Interviewer: The target is a polymerase nucleotidyl transferase domain-containing protein from Eubacteriales.

Target sequence: MNKVEFINSLKNINGIVSVCRFGSYGTKEWIRDRSDIDLAVVVGPNVNFMDTINIEDEVNTLCIDFYKYDKIHLTFVHYSDFYNKFARIAVDSDEQYIVNDDLWFDFMHYVLKYARNNRNFEKTLKIDEQYSYFGGIIDESIL

Starting binder: GMTPEEKRQARREARITVFRVLKALAAENGIPDVDALIREVSIRVNQIIAQGLPPERVSRITREHFAPFLAAKAAQ

Here is the predicted structure of the unmutated complex.
Amino acid sequence: MNKVEFINSLKNINGIVSVCRFGSYGTKEWIRDRSDIDLAVVVGPNVNFMDTINIEDEVNTLCIDFYKYDKIHLTFVHYSDFYNKFARIAVDSDEQYIVNDDLWFDFMHYVLKYARNNRNFEKTLKIDEQYSYFGGIIDESIL
Amino acid sequence: GMTPEEKRQARREARITVFRVLKALAAENGIPDVDALIREVSIRVNQIIAQGLPPERVSRITREHFAPFLAAKAAQ
Repeated sequence: MNKVEFINSLKNINGIVSVCRFGSYGTKEWIRDRSDIDLAVVVGPNVNFMDTINIEDEVNTLCIDFYKYDKIHLTFVHYSDFYNKFARIAVDSDEQYIVNDDLWFDFMHYVLKYARNNRNFEKTLKIDEQYSYFGGIIDESIL
Repeated sequence: GMTPEEKRQARREARITVFRVLKALAAENGIPDVDALIREVSIRVNQIIAQGLPPERVSRITREHFAPFLAAKAAQ
């Protein structure tokens, strides 16, 4: 599957704005058969959290075919979630597959505007405090 | 370890479990829009999902992380 075919196939999935690769793929730190290919999937304003269950299955299948690799990790970013660190990761990616140009352009503008004004979201700061407060509670021994 | 497909299925189940717990907590605390809530706390939600833990563990962790937060939010 080539790039054009990949983007056209993504257009058949309702709600995809873009798919943006991040992480170590394409660098010396990436290890075939051990490392994941990490992708941020930006989804439109009408995509609810439970919609992402089916979207994940469809996008995962396309990514396996496109990358010829089965260790795919998808992180969803909602269109309104422009203060999320993964929103900035998506905007800063040097490998972006843009499906909805109008929504992507607007999303990029909101993300970059937020990045210039880091005091806009009191709740965002509480999310960082939440990480610090709850950071040691997750039991990772099961992994 | 887990195969890629097993990890993907575990993350899928974790996503469903997190939604169910946060929906219940939102209802308990009078928060009508669970999707807006999830977007507000999406970084922690994504961290919980990424670990691919069993559903009962995901349910407990999600409740432990978010129940006090939502109770405090509702009290304001």

All structures and binding outcomes here are computed, not measured.

How would Asp35Ser/Phe69His change the binder's engagement with the target?

Designer: Predicted engagement weakens sharply. The binder's Asp35, in helix 2, rests against the target's Asn48 and hydrogen-bonds to the backbone of Phe49, while Phe69, in helix 3, only grazes the target's Gln130. The variant has no reliable placement, so we keep the starting design.

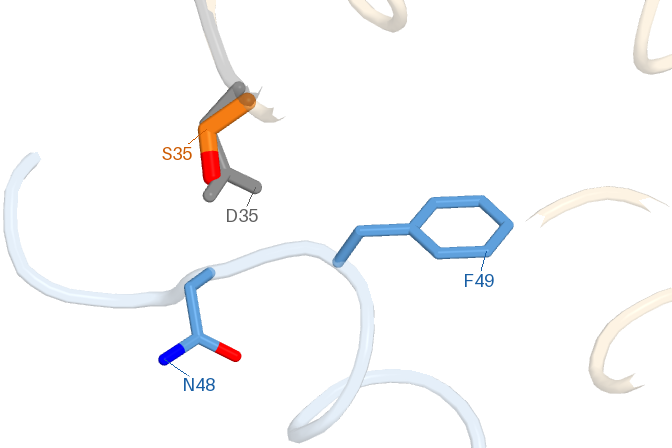
Asp35Ser beside the target's Asn48 and Phe49, with the old side chain gray, the new one orange and target residues blue. Throughout, dashed lines are the polar contacts of just the one model drawn; a bond that most other predictions lack is treated as absent in the text.

Interviewer: Explain what Asp35Trp/Gln47Trp does to binding.

Designer: It greatly impairs predicted binding, leaving no dependable pose. Gln47, in helix 2, has no lasting contact to lose, but tryptophan at 35 replaces a small hydrogen-bond acceptor with a bulky ring. Either tryptophan could be responsible.

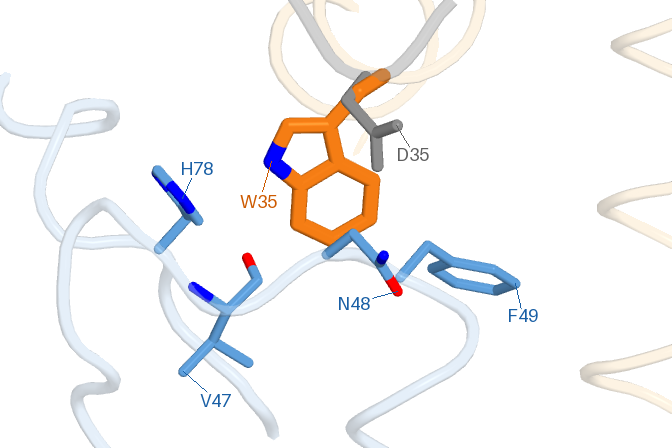
Asp35Trp with the target's Val47, Asn48, Phe49 and His78.

Interviewer: True or false: Asp35Asn/Arg57Tyr would outperform the incumbent, our best design so far.

Designer: False, it is predicted to fall far short, again without a settled pose. Arg57, in helix 3, has no regular partner. Asparagine keeps aspartate's shape but drops its charge, so charge at 35 may matter, though the tyrosine clouds that inference.

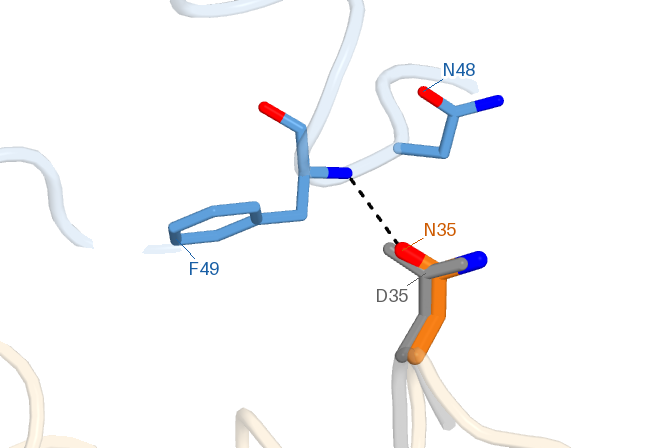
Asp35Asn near the target's Asn48 and Phe49.

Interviewer: How would Arg39Phe/Ile43Leu affect engagement?

Designer: It weakens in the model. In helix 2, Arg39 lies against the target's His78 and hydrogen-bonds to Ser80. Phenylalanine touches Asn48, Phe49 and His78 but cannot make that bond. Leu43 settles against the target's Lys85 and Phe86, where isoleucine only brushed Asn84 and Lys85, and the binder shifts. The added packing apparently fails to compensate.

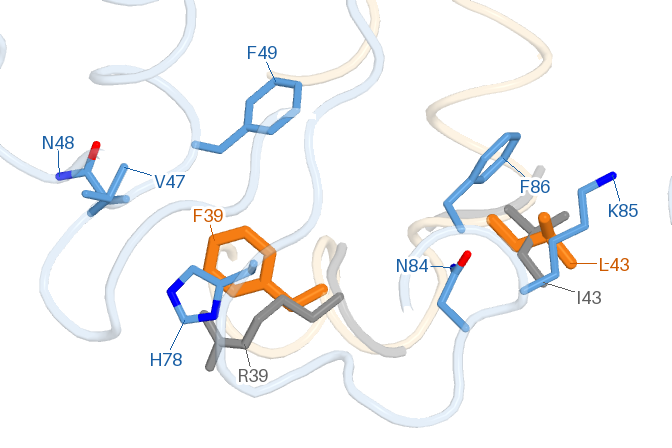
Arg39Phe/Ile43Leu among the target's Asn48, Phe49, His78, Lys85 and Phe86.

Interviewer: What does Ile43Glu/Gln47Glu do to binding?

Designer: It enhances predicted binding and becomes the incumbent. Two positions that had little or no contact now both form salt bridges with the target's Lys85. The binder shifts, and its Asn46 gains a hydrogen bond to the backbone of the target's Phe76. Pairing acids with that lysine plausibly helps, though I cannot divide the credit.

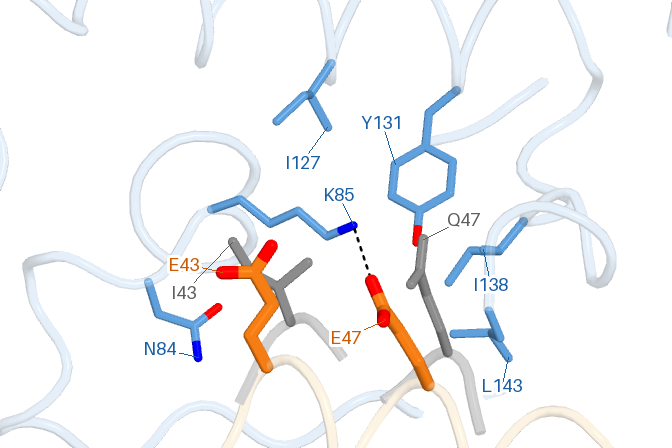
Ile43Glu/Gln47Glu with the target's Asn84, Lys85 and Ile138.

Interviewer: True or false: Asp35Arg/Glu47Trp would beat this incumbent.

Designer: False, it is expected to do much worse, with no trustworthy pose. It removes both the acid that bonds to the target's Phe49 backbone and one that pairs with Lys85.

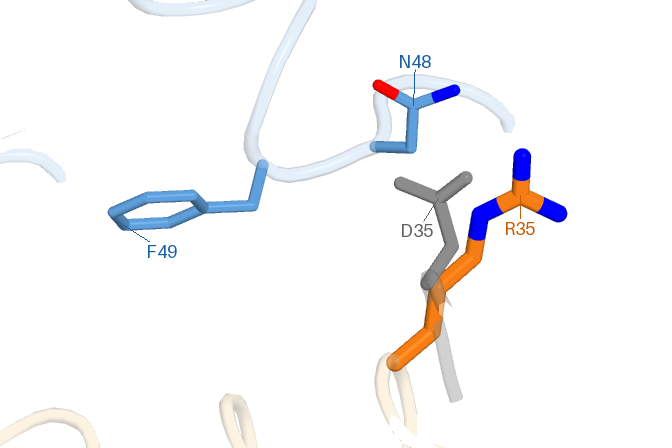
Asp35Arg beside the target's Asn48 and Phe49.

Interviewer: How would Gly52His/Phe69Leu change engagement?

Designer: Modelled engagement strengthens, and both changes carry forward. Loop residue 52 goes from no contact to grazing the target's His73, while neither residue at 69 holds a contact in this pose. In helix 1, Arg11 gains a salt bridge to the target's Glu56, and Arg15 a hydrogen bond to Thr52. The benefit may therefore be indirect.

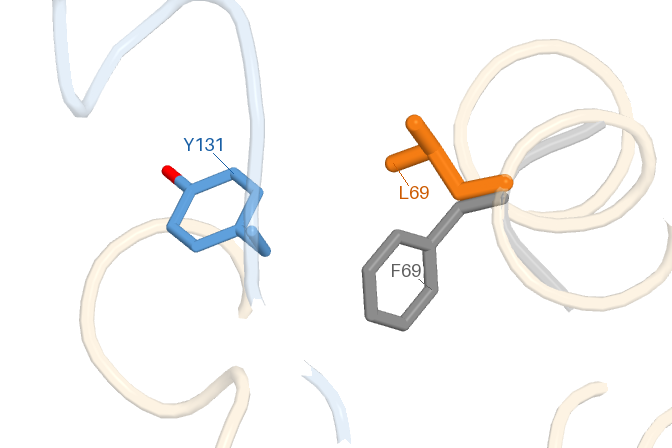
Phe69Leu near the target's Tyr131, with the old binder laid onto the new pose.

Interviewer: Explain the effect of Ile38Val/Glu40Phe.

Designer: Predicted binding suffers badly. In helix 2, the smaller Val38 still touches the target's Phe49. Phe40 lies against the target's Gln130 and Phe134, whereas glutamate only skimmed Tyr83. The binder moves, its Ile49 leaves Phe49, and Arg15 loses its bond to Thr52. The new ring may be drawing it away from a better fit.

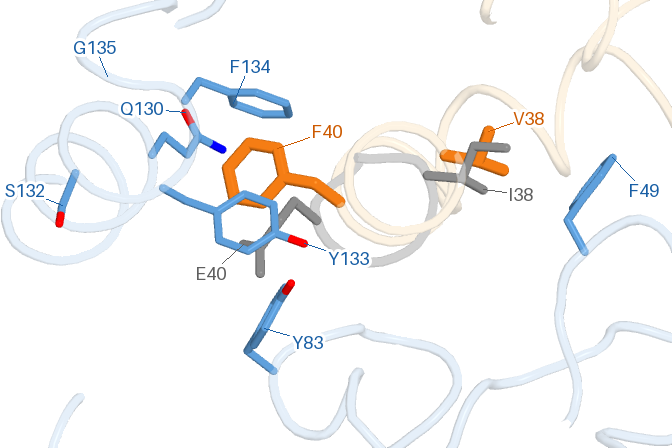
Ile38Val/Glu40Phe with the target's Phe49, Tyr83, Gln130 and Phe134.

Interviewer: True or false: Arg8Ala/Val45Ala would outperform the incumbent.

Designer: False, it is predicted to trail by a wide margin and finds no reliable placement. Arg8, in helix 1, leans on the target's Asn60, and Val45, in helix 2, on Phe49. Alanines are probably too short to replace those contacts.

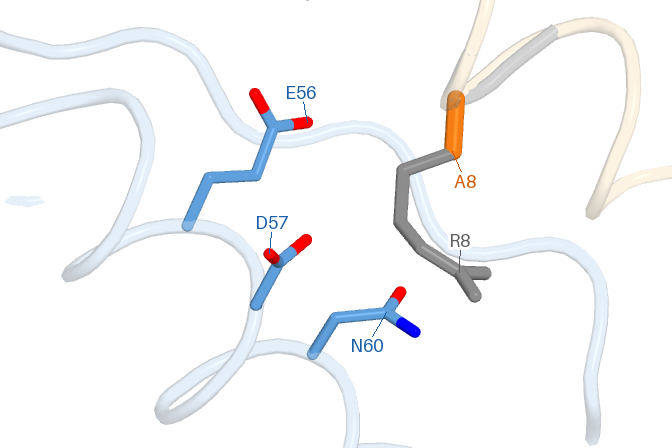
Arg8Ala near the target's Glu56, Asp57 and Asn60, with the variant laid onto the earlier pose.

Interviewer: What would Asp35Ser/His52Gln do to engagement?

Designer: Computed engagement drops steeply. Ser35 keeps neither aspartate's contact with the target's Asn48 nor its bond to the Phe49 backbone. Gln52 grazes His73 just as histidine does, and the binder's Arg15 loses its bond to Thr52. The short, uncharged serine is the likelier cause.

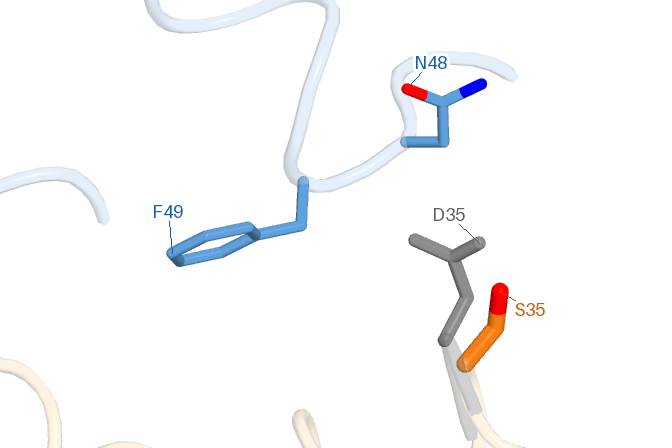
Asp35Ser with the target's Asn48 and Phe49.

Interviewer: Explain what Lys7His/Asn46Trp does.

Designer: It impairs predicted binding. In helix 1, His7 gives up lysine's salt bridge to the target's Asp36. In helix 2, Trp46 keeps asparagine's contact with Thr75 and adds Asn84 and Phe86, but loses the bond to the Phe76 backbone. The binder shifts, and its Arg8 bonds to the target's Asp70 backbone, but Val45 leaves Phe49 and the salt bridges of Arg11 and Glu47 break. Extra bulk seems a poor trade for those pairings.

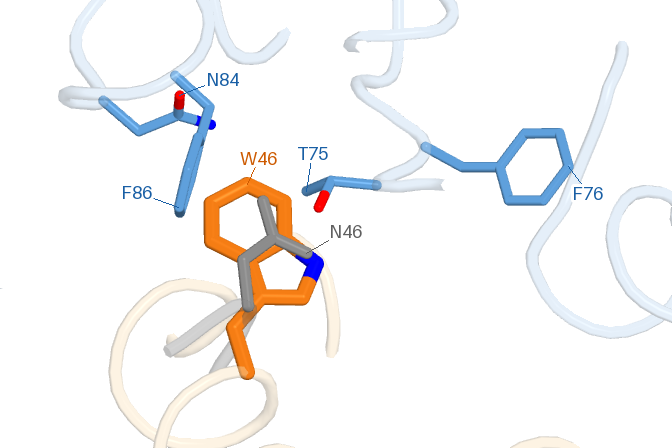
Asn46Trp among the target's Thr75, Phe76, Asn84 and Phe86.

Interviewer: True or false: Asp35Glu/Leu70Val would outperform the incumbent.

Designer: True, it is predicted to do better, and it takes over. Glu35 preserves the contact with the target's Asn48 and the bond to the Phe49 backbone. Position 70, in helix 3, stays clear of the target, and the binder's Arg39 gains a backbone hydrogen bond with Tyr83. A longer acid may allow better seating, although the valine could contribute.

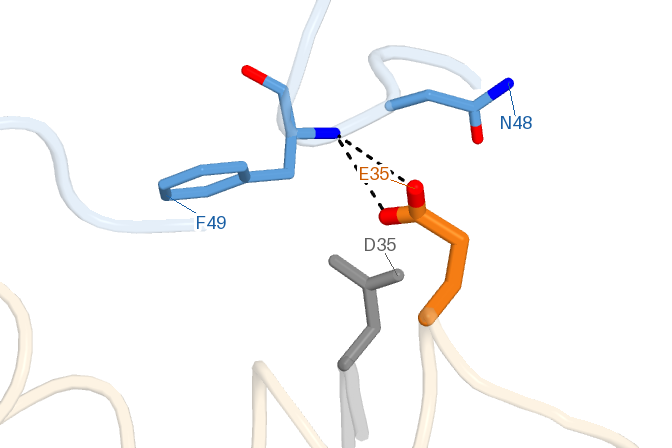
Asp35Glu beside the target's Asn48 and Phe49.

Interviewer: How would Arg39His/Ser59Glu alter engagement?

Designer: It is expected to weaken. His39 retains the target's His78 and Tyr83 but swaps the hydrogen bond to Ser80 for one to Asp81. Position 59, in helix 3, has no contact either way. The binder's Glu43 and Asn46 pick up Asn84 and Phe86 respectively, but its Ile49 comes off the target's Phe49.

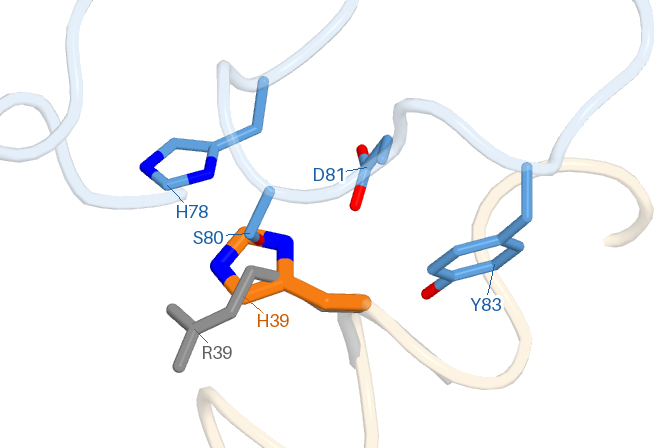
Arg39His with the target's His78, Ser80, Asp81 and Tyr83.

Interviewer: And what does Thr17Val/Arg39His do to binding?

Designer: It severely impairs predicted binding. His39 makes the same swap, Asn46 again reaches the target's Phe86, and position 17, in helix 1, stays off the interface. Both histidine variants lose Ser80, as the phenylalanine does, which suggests arginine's reach matters. The contacts do not explain the larger drop in this round.

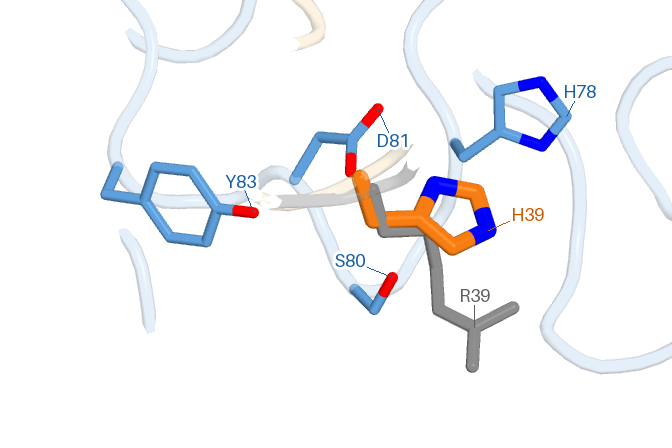
Arg39His among the target's His78, Ser80, Asp81 and Tyr83.

Interviewer: True or false: Ser42Val/Glu43Lys would beat the incumbent.

Designer: False, it is predicted to fare far worse, with no convincing pose. Ser42, in helix 2, hydrogen-bonds to the target's Asp81 and Asn84, which valine's side chain cannot do. Lys43 would also put a positive charge where glutamate rests against the target's Lys85.

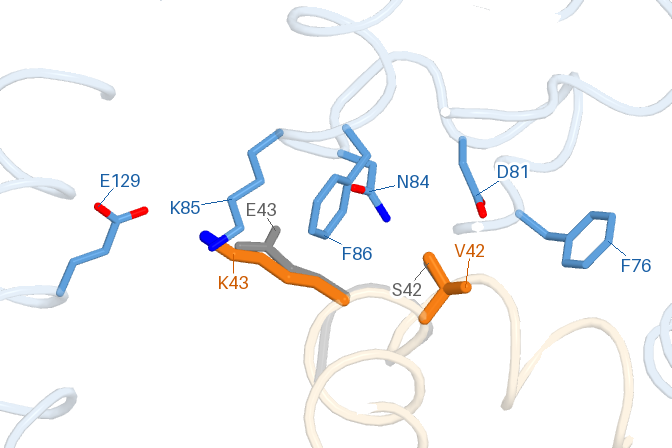
Ser42Val/Glu43Lys near the target's Asp81, Asn84 and Lys85, with the variant laid onto the earlier pose.

Interviewer: How would Glu47Asp/Arg57Lys change engagement?

Designer: Predicted engagement is about the same, so the incumbent stays. Asp47 keeps the salt bridge to the target's Lys85 but loses glutamate's contact with Ile138. Lys57 drops arginine's faint touch on Ile142, and the binder's Asn46 gains Phe86. Charge at 47 seems to matter more than length.

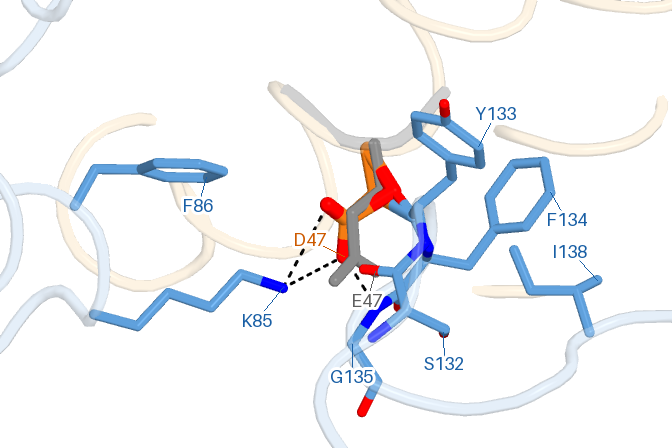
Glu47Asp with the target's Lys85, Phe86 and Ile138.

Interviewer: Which design is best overall?

Designer: The one carrying Asp35Glu/Ile43Glu/Gln47Glu/Gly52His/Phe69Leu/Leu70Val. It is predicted to bind far better than the start, with a confidently modelled interface.

Final binder: GMTPEEKRQARREARITVFRVLKALAAENGIPDVEALIREVSERVNEIIAQHLPPERVSRITREHFAPLVAAKAAQ

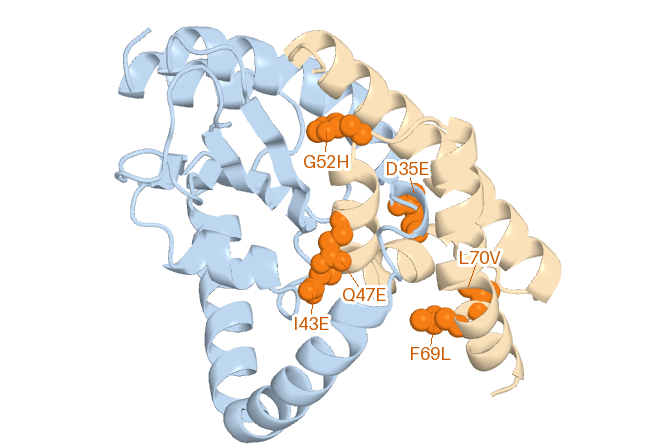
The whole final complex, with the target pale blue, the binder pale orange and side chains that differ from the start as orange spheres.

Interviewer: What does this target want from a binder?

Designer: The predictions favor a hydrophobic center ringed by matched polar groups. The binder's Phe19, Ile38, Val45 and Ile49 gather around the target's Phe49, while Ile16 and Phe19 cover Ile53 and Met50 respectively. Arginines at binder positions 11, 12 and 15 meet the target's Glu56 and Asp57.

Along helix 2, they favor an acid at 35 for the Phe49 backbone, arginine at 39 for His78 and Ser80, and acids at 43 and 47 beside Lys85. Small polar side chains suit 42, for Asp81 and Asn84, and 46, for the Phe76 backbone.

Since the changes come in pairs, individual causes remain inferences. Still, the predictions argue against losing the acid at 35, placing positive charge near Lys85, trimming the side chains around Phe49, or trading polar pairings for bulky aromatic rings.